The starting design is an 88-residue minibinder that rests its third and fourth helices against a probable molybdenum cofactor guanylyltransferase from a Gemmatimonadota bacterium. Every structure here, and every gain, loss or tie, is computed rather than measured.

Target: MASTSSLGAILAGGQSRRFGAPKALAEIGGAPIIARVRDALLGAAADVVLITGEPGLFAGLDLPTRPDAVAGAGALSGVHTALLHARGAGYGAVFCVACDMPFLSAPLLRHLRERWEESGAHAVVPASPGPLGFEPLCALYSVAALPEVEARVRRDERALGGLIDALDADRIPLTEVLRFGEPNTLFLNVNTPEDYQRALRIARRTPDTRQPPGALTAGDTNEPE

Starting binder: MREMSLEELVEIARKYREKLKEAERKGASEEELEAIKKEMLSHFPSKKDFREKILELAEVDEELAEFLARVLYANGLDYVFGDDFDER

Structure prediction before any mutation:
């Protein structure tokens, strides 16, 4: 049985609240940010699906798409939809990843999968330096988590922090995350023009833009690699 | 530039972990906790090799290394960028 196989899901719900192009389509090193997310997921998952209400905007990615199963539930709805798809397709788990993380690490994602395979946890989530303390939208969720996710959808309990607590998730400590790169780079979400300019500067310092910065110094006087 | 030794790193990390624990026990405000963190960061005039130093610390005291990593990489905007942004 393929219960150890995992799906990759890119959560792009709510990305297009305006008439302009989604920020996830902005280019870094000649590739849209969301394409970088796809490529990282393909390095760890058996297949990749895009969760979006606007599949036409992302047609160039050549990914199967699914709309959110429950409108208006935010990121929880995306996780729920990803889990339903994973179960229906026979996968044991699904990576749920935000669409705006240009420096997502395939090695980190593989580490999450390995921890899930060892622990059987309902979720595996990496620690991060942000105020939540971990990244629920760069995480692996077991199909076994589906009853709790559905219960929270029904109760309108949308906070992913509460979901992670309820699942008793396997939390990858920040010291383990550091093995894969700088956490503030790995989990950089590109939301503002300032974020985008920072992403461009990071990409110029790292010749292979699919590998997190920290591997080499590229032309600045003090960039450690 | 003078590079901080592992012993110095351990001493600073332990001192400030205890200082933050005690301040929290006494009901310190968020402003007071941030001041302690900023004082801790003043011991790090160069941020080169934060990641490597933390990983070295993790080999001898993983819990202390986790504490240090969270302070140095915390979502206070002052800590997000590391040395390569500070020197631009």
């Amino acid at each position: 049985m393929a219960s150890t196989s995992s799906l990759g899901a890119i959560l792009a719900g709510g990305q297009s609240r305006r008439f302009g192009a989604p920020k996830a389509l902005a280019e870094i090193g000649g590739a849209p940010i969301i394409a970088r997310v796809r490529d990282a997921l393909l390095g760890a998952a058996a297949d990749v699906v895009l969760i979006t209400g606007e599949p036409g905007l992302f047609a160039g990615l050549d990914l199967p798409t699914r709309p959110d199963a429950v409108a208006g539930a935010g990121a929880l709805s995306g996780v729920h939809t990803a889990l339903l798809h994973a179960r229906g397709a026979g996968y044991g788990a699904v990576f749920c990843v935000a669409c705006d993380m240009p420096f997502l690490s395939a090695p980190l994602l593989r580490h999450l999968r390995e921890r899930w395979e060892e622990s059987g946890a309902h979720a595996v989530v990496p620690a991060s330096p942000g105020p939540l303390g971990f990244e629920p939208l760069c995480a692996l969720y077991s199909v076994a988590a589906l009853p709790e996710v559905e219960a929270r959808v029904r109760r309108d309990e949308r906070a992913l922090g509460g979901l992670i607590d309820a699942l008793d998730a396997d939390r990858i400590p920040l010291t383990e995350v550091l093995r894969f790169g700088e956490p503030n780079t790995l989990f950089l979400n590109v939301n503002t023009p300032e974020d985008y300019q920072r992403a461009l500067r990071i990409a110029r310092r790292t010749p292979d833009t699919r590998q997190p910065p920290g591997a080499l110094t590229a032309g600045d006087t003090n960039e450690p690699e | 530039m003078r590079e901080m030794s592992l012993e110095e790193l351990v001493e600073i990390a332990r001192k400030y972990r205890e200082k933050l624990k005690e301040a929290e026990r006494k009901g310190a405000s968020e402003e007071e906790l941030e001041a302690i963190k900023k004082e801790m960061l003043s011991h790090f005039p160069s941020k080169k090799d934060f990641r490597e130093k933390i990983l070295e610390l993790a080999e001898v005291d993983e819990e202390l290394a986790e504490f240090l990593a969270r302070v140095l990489y915390a979502n206070g905007l002052d800590y997000v960028f590391g040395d390569d942004f500070d020197e631009r």

From helix 3, the binder's R51, I54 and L55 gather around target L178, with R51 also hydrogen bonding to the target backbone. From helix 4, E66 hydrogen bonds to target L174 and T175, A69 lies against target L174, and Y73 sits among target P129, L178, E182 and P183. Each mutant is built from the best binder so far, called the parent, and compared with it.

## Mutant 1: E66N, D84Y

The pair E66N and D84Y scores far below the parent. E66 hydrogen bonds to the backbone of target L174 and T175, whereas N66 only grazes them, and the binder shifts. A shorter, neutral side chain may serve this site poorly. Position 84 makes no lasting contact in either form.

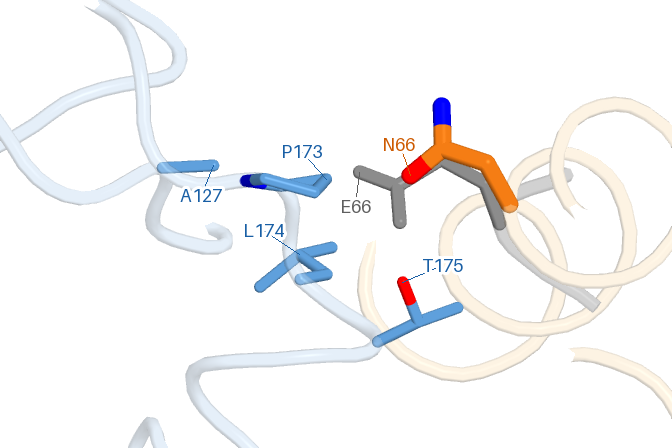
E66N beside target P173, L174 and T175, with the old side chain gray, the new one orange and the target blue. Dashes in these pictures mark polar contacts in a single prediction; the text counts only contacts that most of the models share.

## Mutant 2: I54Y, D84E

Together, I54Y and D84E are predicted to diminish binding sharply. The mutant cannot be placed reliably on the target. Since I54 leans on target L178 and D84 has no steady partner, crowding by the tyrosine is one possible cause.

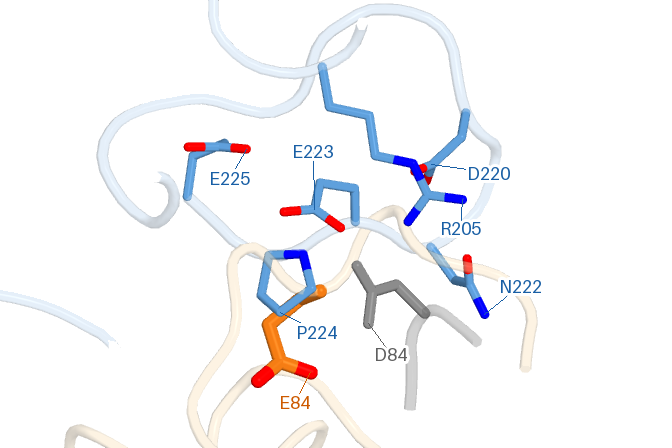
D84E, overlaid on the parent's pose, near target R205, D220 and E223.

## Mutant 3: R51H, A69K

Combining R51H with A69K is computed to be highly unfavorable, and no dependable pose emerges. Histidine may fall short of the backbone at target L178 and R179, while lysine would bring length and charge to where alanine meets the nonpolar target L174.

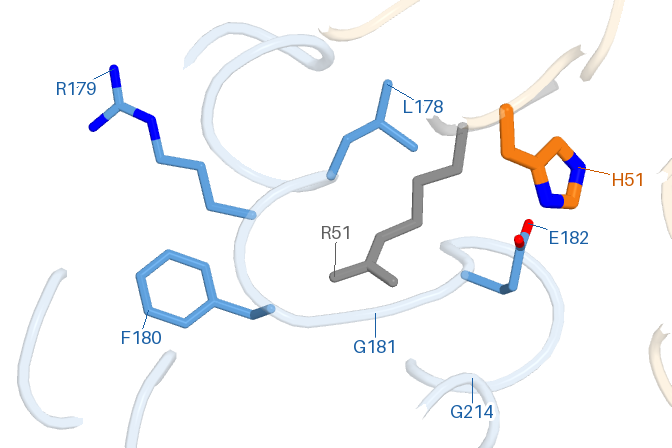
R51H, overlaid on the parent's pose, with target L178, R179 and E182.

## Mutant 4: E52L, G76V, F85D

With E52L, G76V and F85D, the binder scores above the parent. F85 only brushes target R198, but D85 hydrogen bonds to target T185 and, through its backbone, to target R205. The pose shifts, giving binder R51 a salt bridge to target E182 and binder D78 a hydrogen bond to target N184, though R51 releases the backbone of target R179.

A polar residue seems to suit this loop, but positions 52 and 76, neither in steady contact, could contribute indirectly. All three changes carry forward.

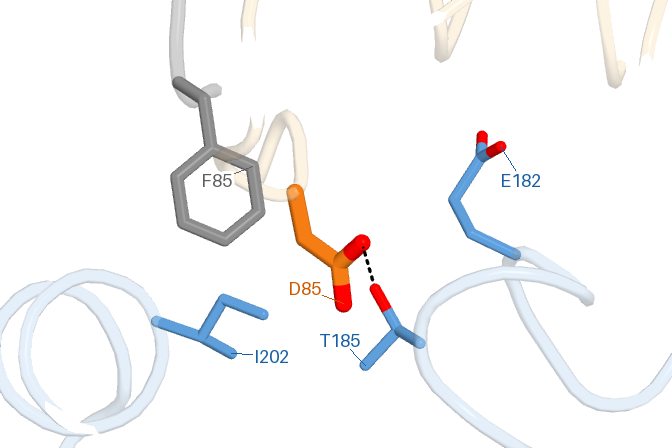
F85D with target E182, T185 and I202, the old binder overlaid on the new pose.

## Mutant 5: R51K, A58L, Y73W

The trio R51K, A58L and Y73W scores far below the new parent. Its placement is uncertain, so any explanation is tentative. Lysine keeps the charge facing target E182 but lacks arginine's broad hydrogen-bonding tip, and the other changes add bulk beside target T175 and P129.

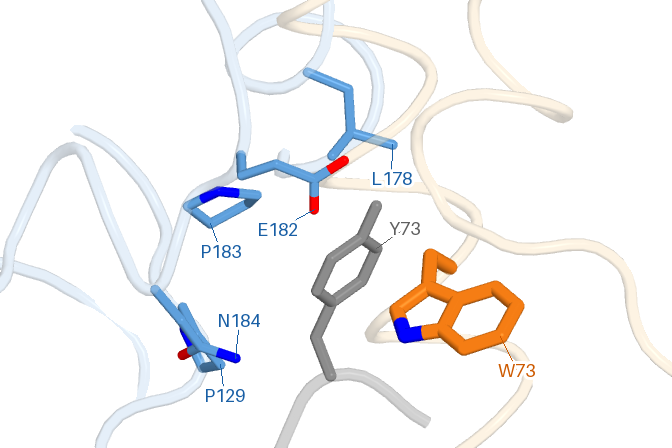
Y73W, overlaid on the parent's pose, among target P129, L178, E182 and P183.

## Mutant 6: L55F, E66M, A69Y

A large loss of binding is predicted for L55F, E66M and A69Y. All three new side chains find contacts, with Y69 spreading across target P129, L174, L178 and P183. Yet methionine cannot make E66's hydrogen bonds, and in the shifted pose binder R51 leaves target L178. Extra nonpolar contact apparently does not make up the difference.

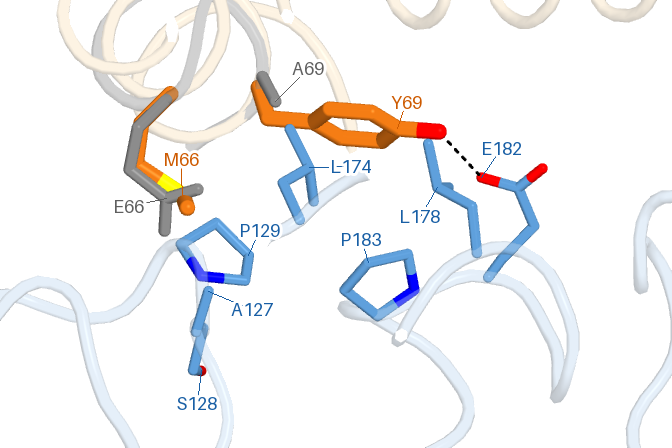
E66M and A69Y with target P129, L174 and L178, the old binder overlaid on the new pose.

## Mutant 7: E62Q, E66I, L77E

Introducing E62Q, E66I and L77E is computed to be strongly unfavorable, leaving no trustworthy pose. Binder E62 and L77 only skim the target in the parent, so suspicion falls on I66, whose side chain cannot hydrogen bond to target L174 or T175.

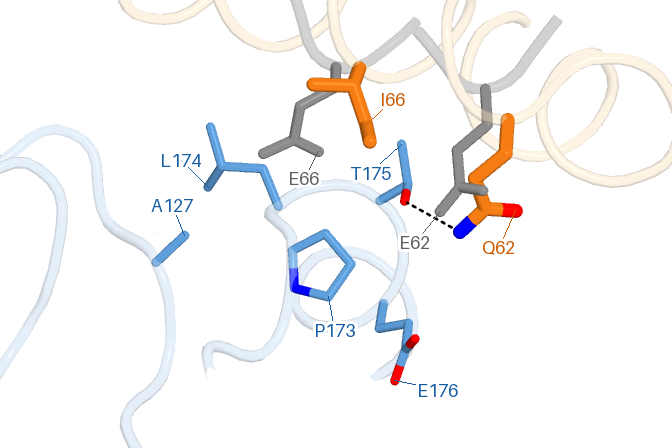
E66I and E62Q near target P173, L174, T175 and E176.

## Mutant 8: L55A, E62Y, D78E

The mutant carrying L55A, E62Y and D78E scores far below the parent, and its position is unresolved. Alanine would trim the surface that L55 offers target L178 and R179. Glutamate keeps D78's charge, but its extra length may upset the links to target N184 and R198.

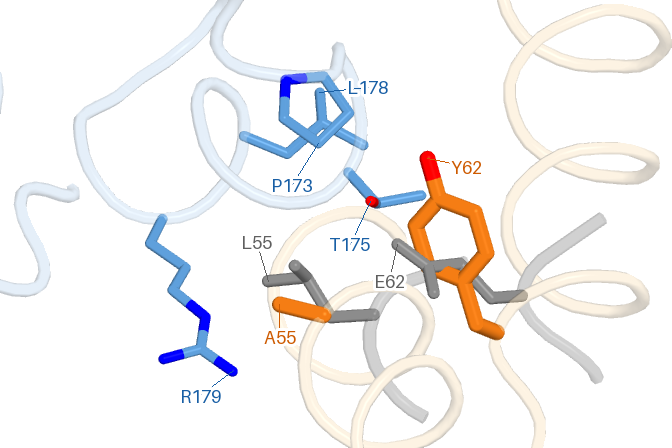
L55A and E62Y with target P173, T175, L178 and R179.

## Mutant 9: E66L, D84Q, D86G

Predicted binding falls steeply with E66L, D84Q and D86G, and no clear docking arrangement appears. Leucine cannot reproduce E66's hydrogen bonds, and neutral glutamine cannot keep the salt bridge that D84 makes to target R205 in this parent. Either loss could matter.

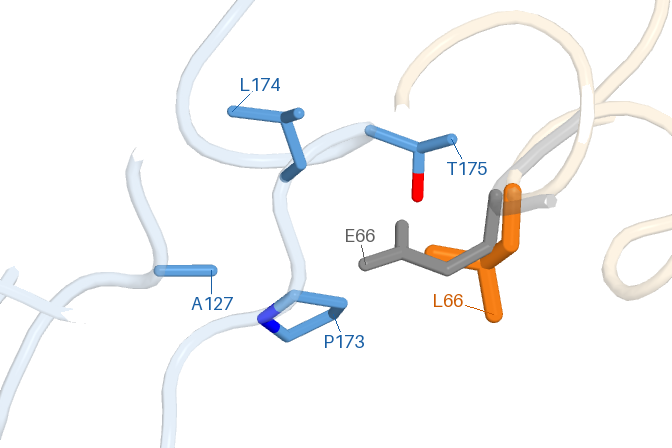
E66L, overlaid on the parent's pose, beside target P173, L174 and T175.

## Mutant 10: R51Q, A65G

R51Q paired with A65G is computed to be very unfavorable. Q51 hydrogen bonds to target E182 but loses arginine's salt bridge and its hold on target L178 and G181. Binder I54 also slips off target L178. Position 65 remains marginal to the interface, although glycine might loosen its helix.

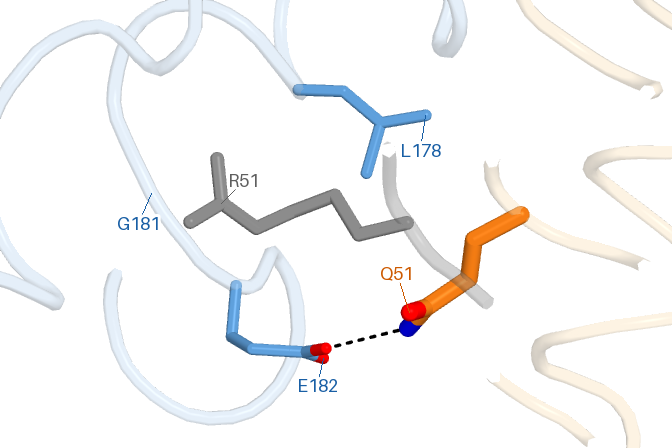
R51Q with target L178, G181 and E182.

## Mutant 11: D84R, E87Y

The changes D84R and E87Y score about level with the parent and are not kept. The salt bridge from position 84 to target R205 gives way to a backbone hydrogen bond, Y87 lies against target R205 and T206, and binder D86 gains a salt bridge to target R198. These trades may simply cancel.

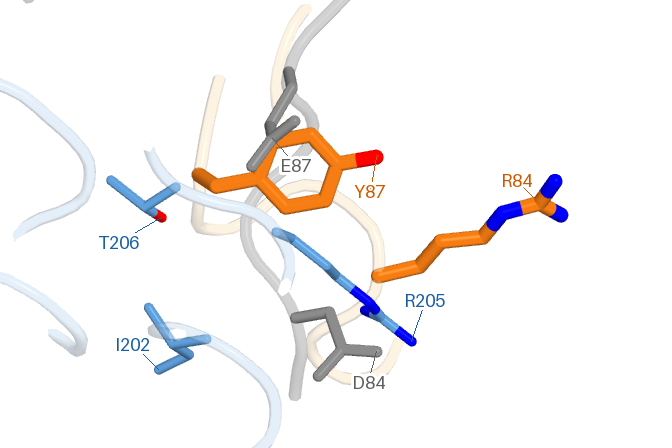
E87Y and D84R with target I202, R205 and T206, the old binder overlaid on the new pose.

## Mutant 12: L55V, Y73H

L55V and Y73H are predicted to diminish binding greatly. V55 still meets target L178 and R179, but H73 keeps only target P129, losing tyrosine's other packing and the hydrogen bonds to target E182 and N184. The binder moves, and its R51 and E66 lose bonds too. The smaller ring probably cannot span this site.

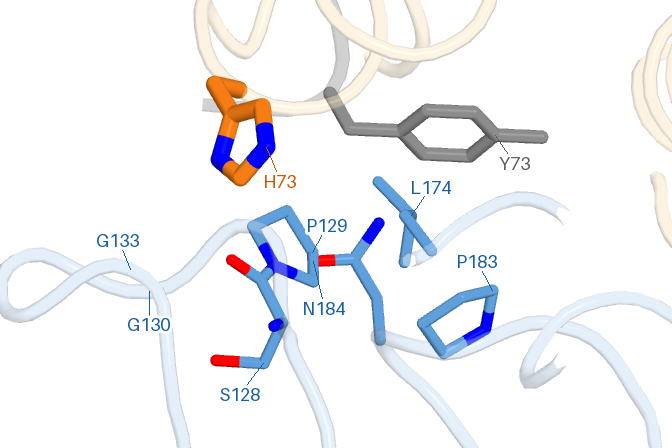
Y73H among target P129, L174, P183 and N184.

## Mutant 13: L55F, D78L

With L55F and D78L, the design scores far below the parent. F55 retains leucine's partners, whereas L78 gives up the hydrogen bond to target N184 and the salt bridge to target R198, and the pose shifts. The missing carboxylate is a plausible cause, though phenylalanine's bulk may contribute.

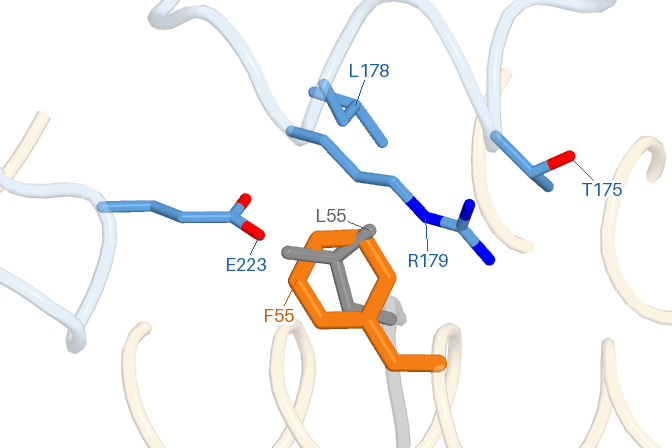
L55F beside target T175, L178 and R179.

## Mutant 14: K37Q, I54M

K37Q and I54M are predicted to boost binding. Position 37, on helix 2, has no stable target contact before or after, and M54 touches target L178 more lightly than isoleucine does. Binder Y73 gains packing against target E182, but the contacts do not clearly explain the gain. Both changes carry forward.

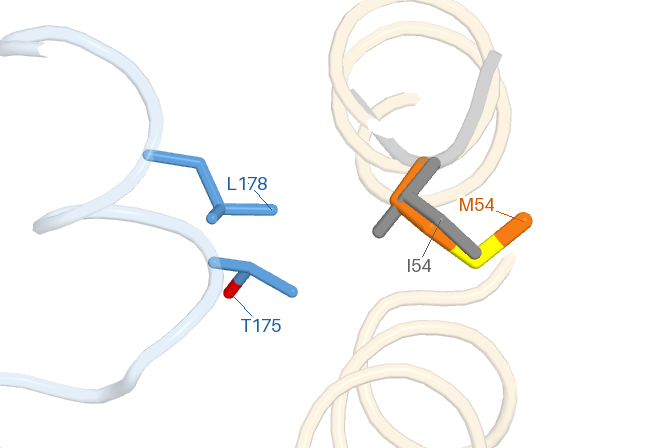
I54M with target T175 and L178.

## Mutant 15: R70I, Y73W, D83Y

The combination of R70I, Y73W and D83Y is computed to be strongly unfavorable. I70 loses arginine's hydrogen bond to the backbone of target G133, and W73 still bonds to target E182 but leaves target P129 and N184. Y83 forfeits aspartate's salt bridges to target R198 and R201. With the pose also shifting, no single change can be blamed.

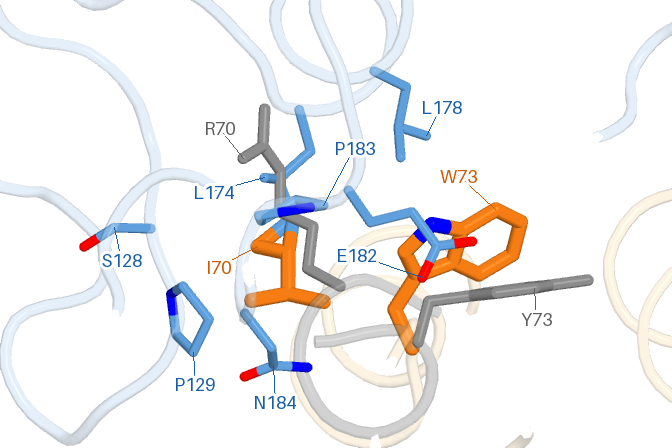
Y73W and R70I with target P129, L174 and E182, the old binder overlaid on the new pose.

## Mutant 16: A65L, A69L

The double change A65L and A69L scores far below the parent and yields no reliable pose. The alanines sit by target T175 and L174, where leucines may hold helix 4 too far from the surface.

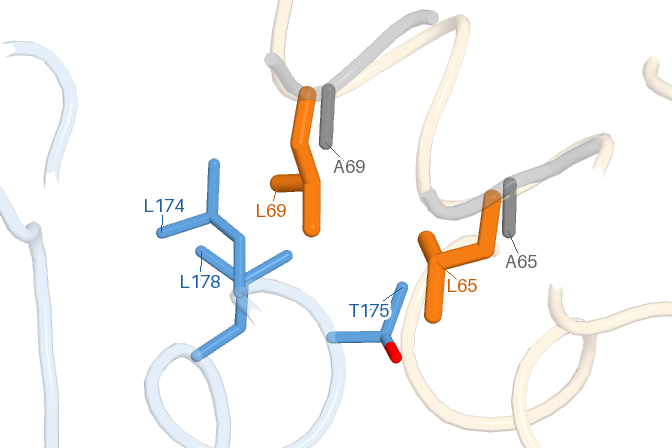
A69L and A65L, overlaid on the parent's pose, near target L174, T175 and L178.

## What the target wants

The best design is mutant 14, which carries K37Q, E52L, I54M, G76V and F85D. It scores far above the start, and its interface is predicted with confidence.

Final binder: MREMSLEELVEIARKYREKLKEAERKGASEEELEAIQKEMLSHFPSKKDFRLKMLELAEVDEELAEFLARVLYANVLDYVFGDDDDER

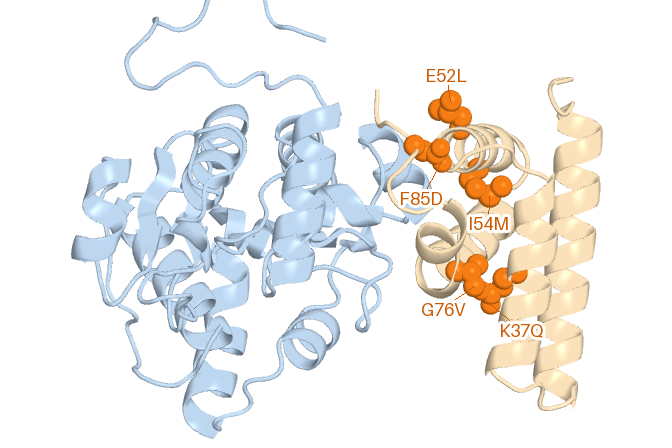
The final complex, with the target pale blue, the binder pale orange and side chains that differ from the start as orange spheres.

The predictions favor a binder built around three residues: arginine at 51 to reach target L178 and E182, glutamate at 66 to hydrogen bond with target L174 and T175, and tyrosine at 73 to span from target P129 to E182. Every mutant replacing one of them scores far lower, even with similar chemistry, although each also carries other changes.

Around that core, they favor leucine at binder position 55 against target L178, small side chains at 58 and 69, and arginine at 70 for the target backbone. Aspartates at binder positions 78 and 83 complement the target's positive R198 and R201 patch, and another at 85 accompanies a predicted gain. Binder positions 84 and 87 appear more forgiving. The moves to avoid are adding bulk where alanines sit close to the target and trading charged, hydrogen-bonding interface residues for nonpolar ones.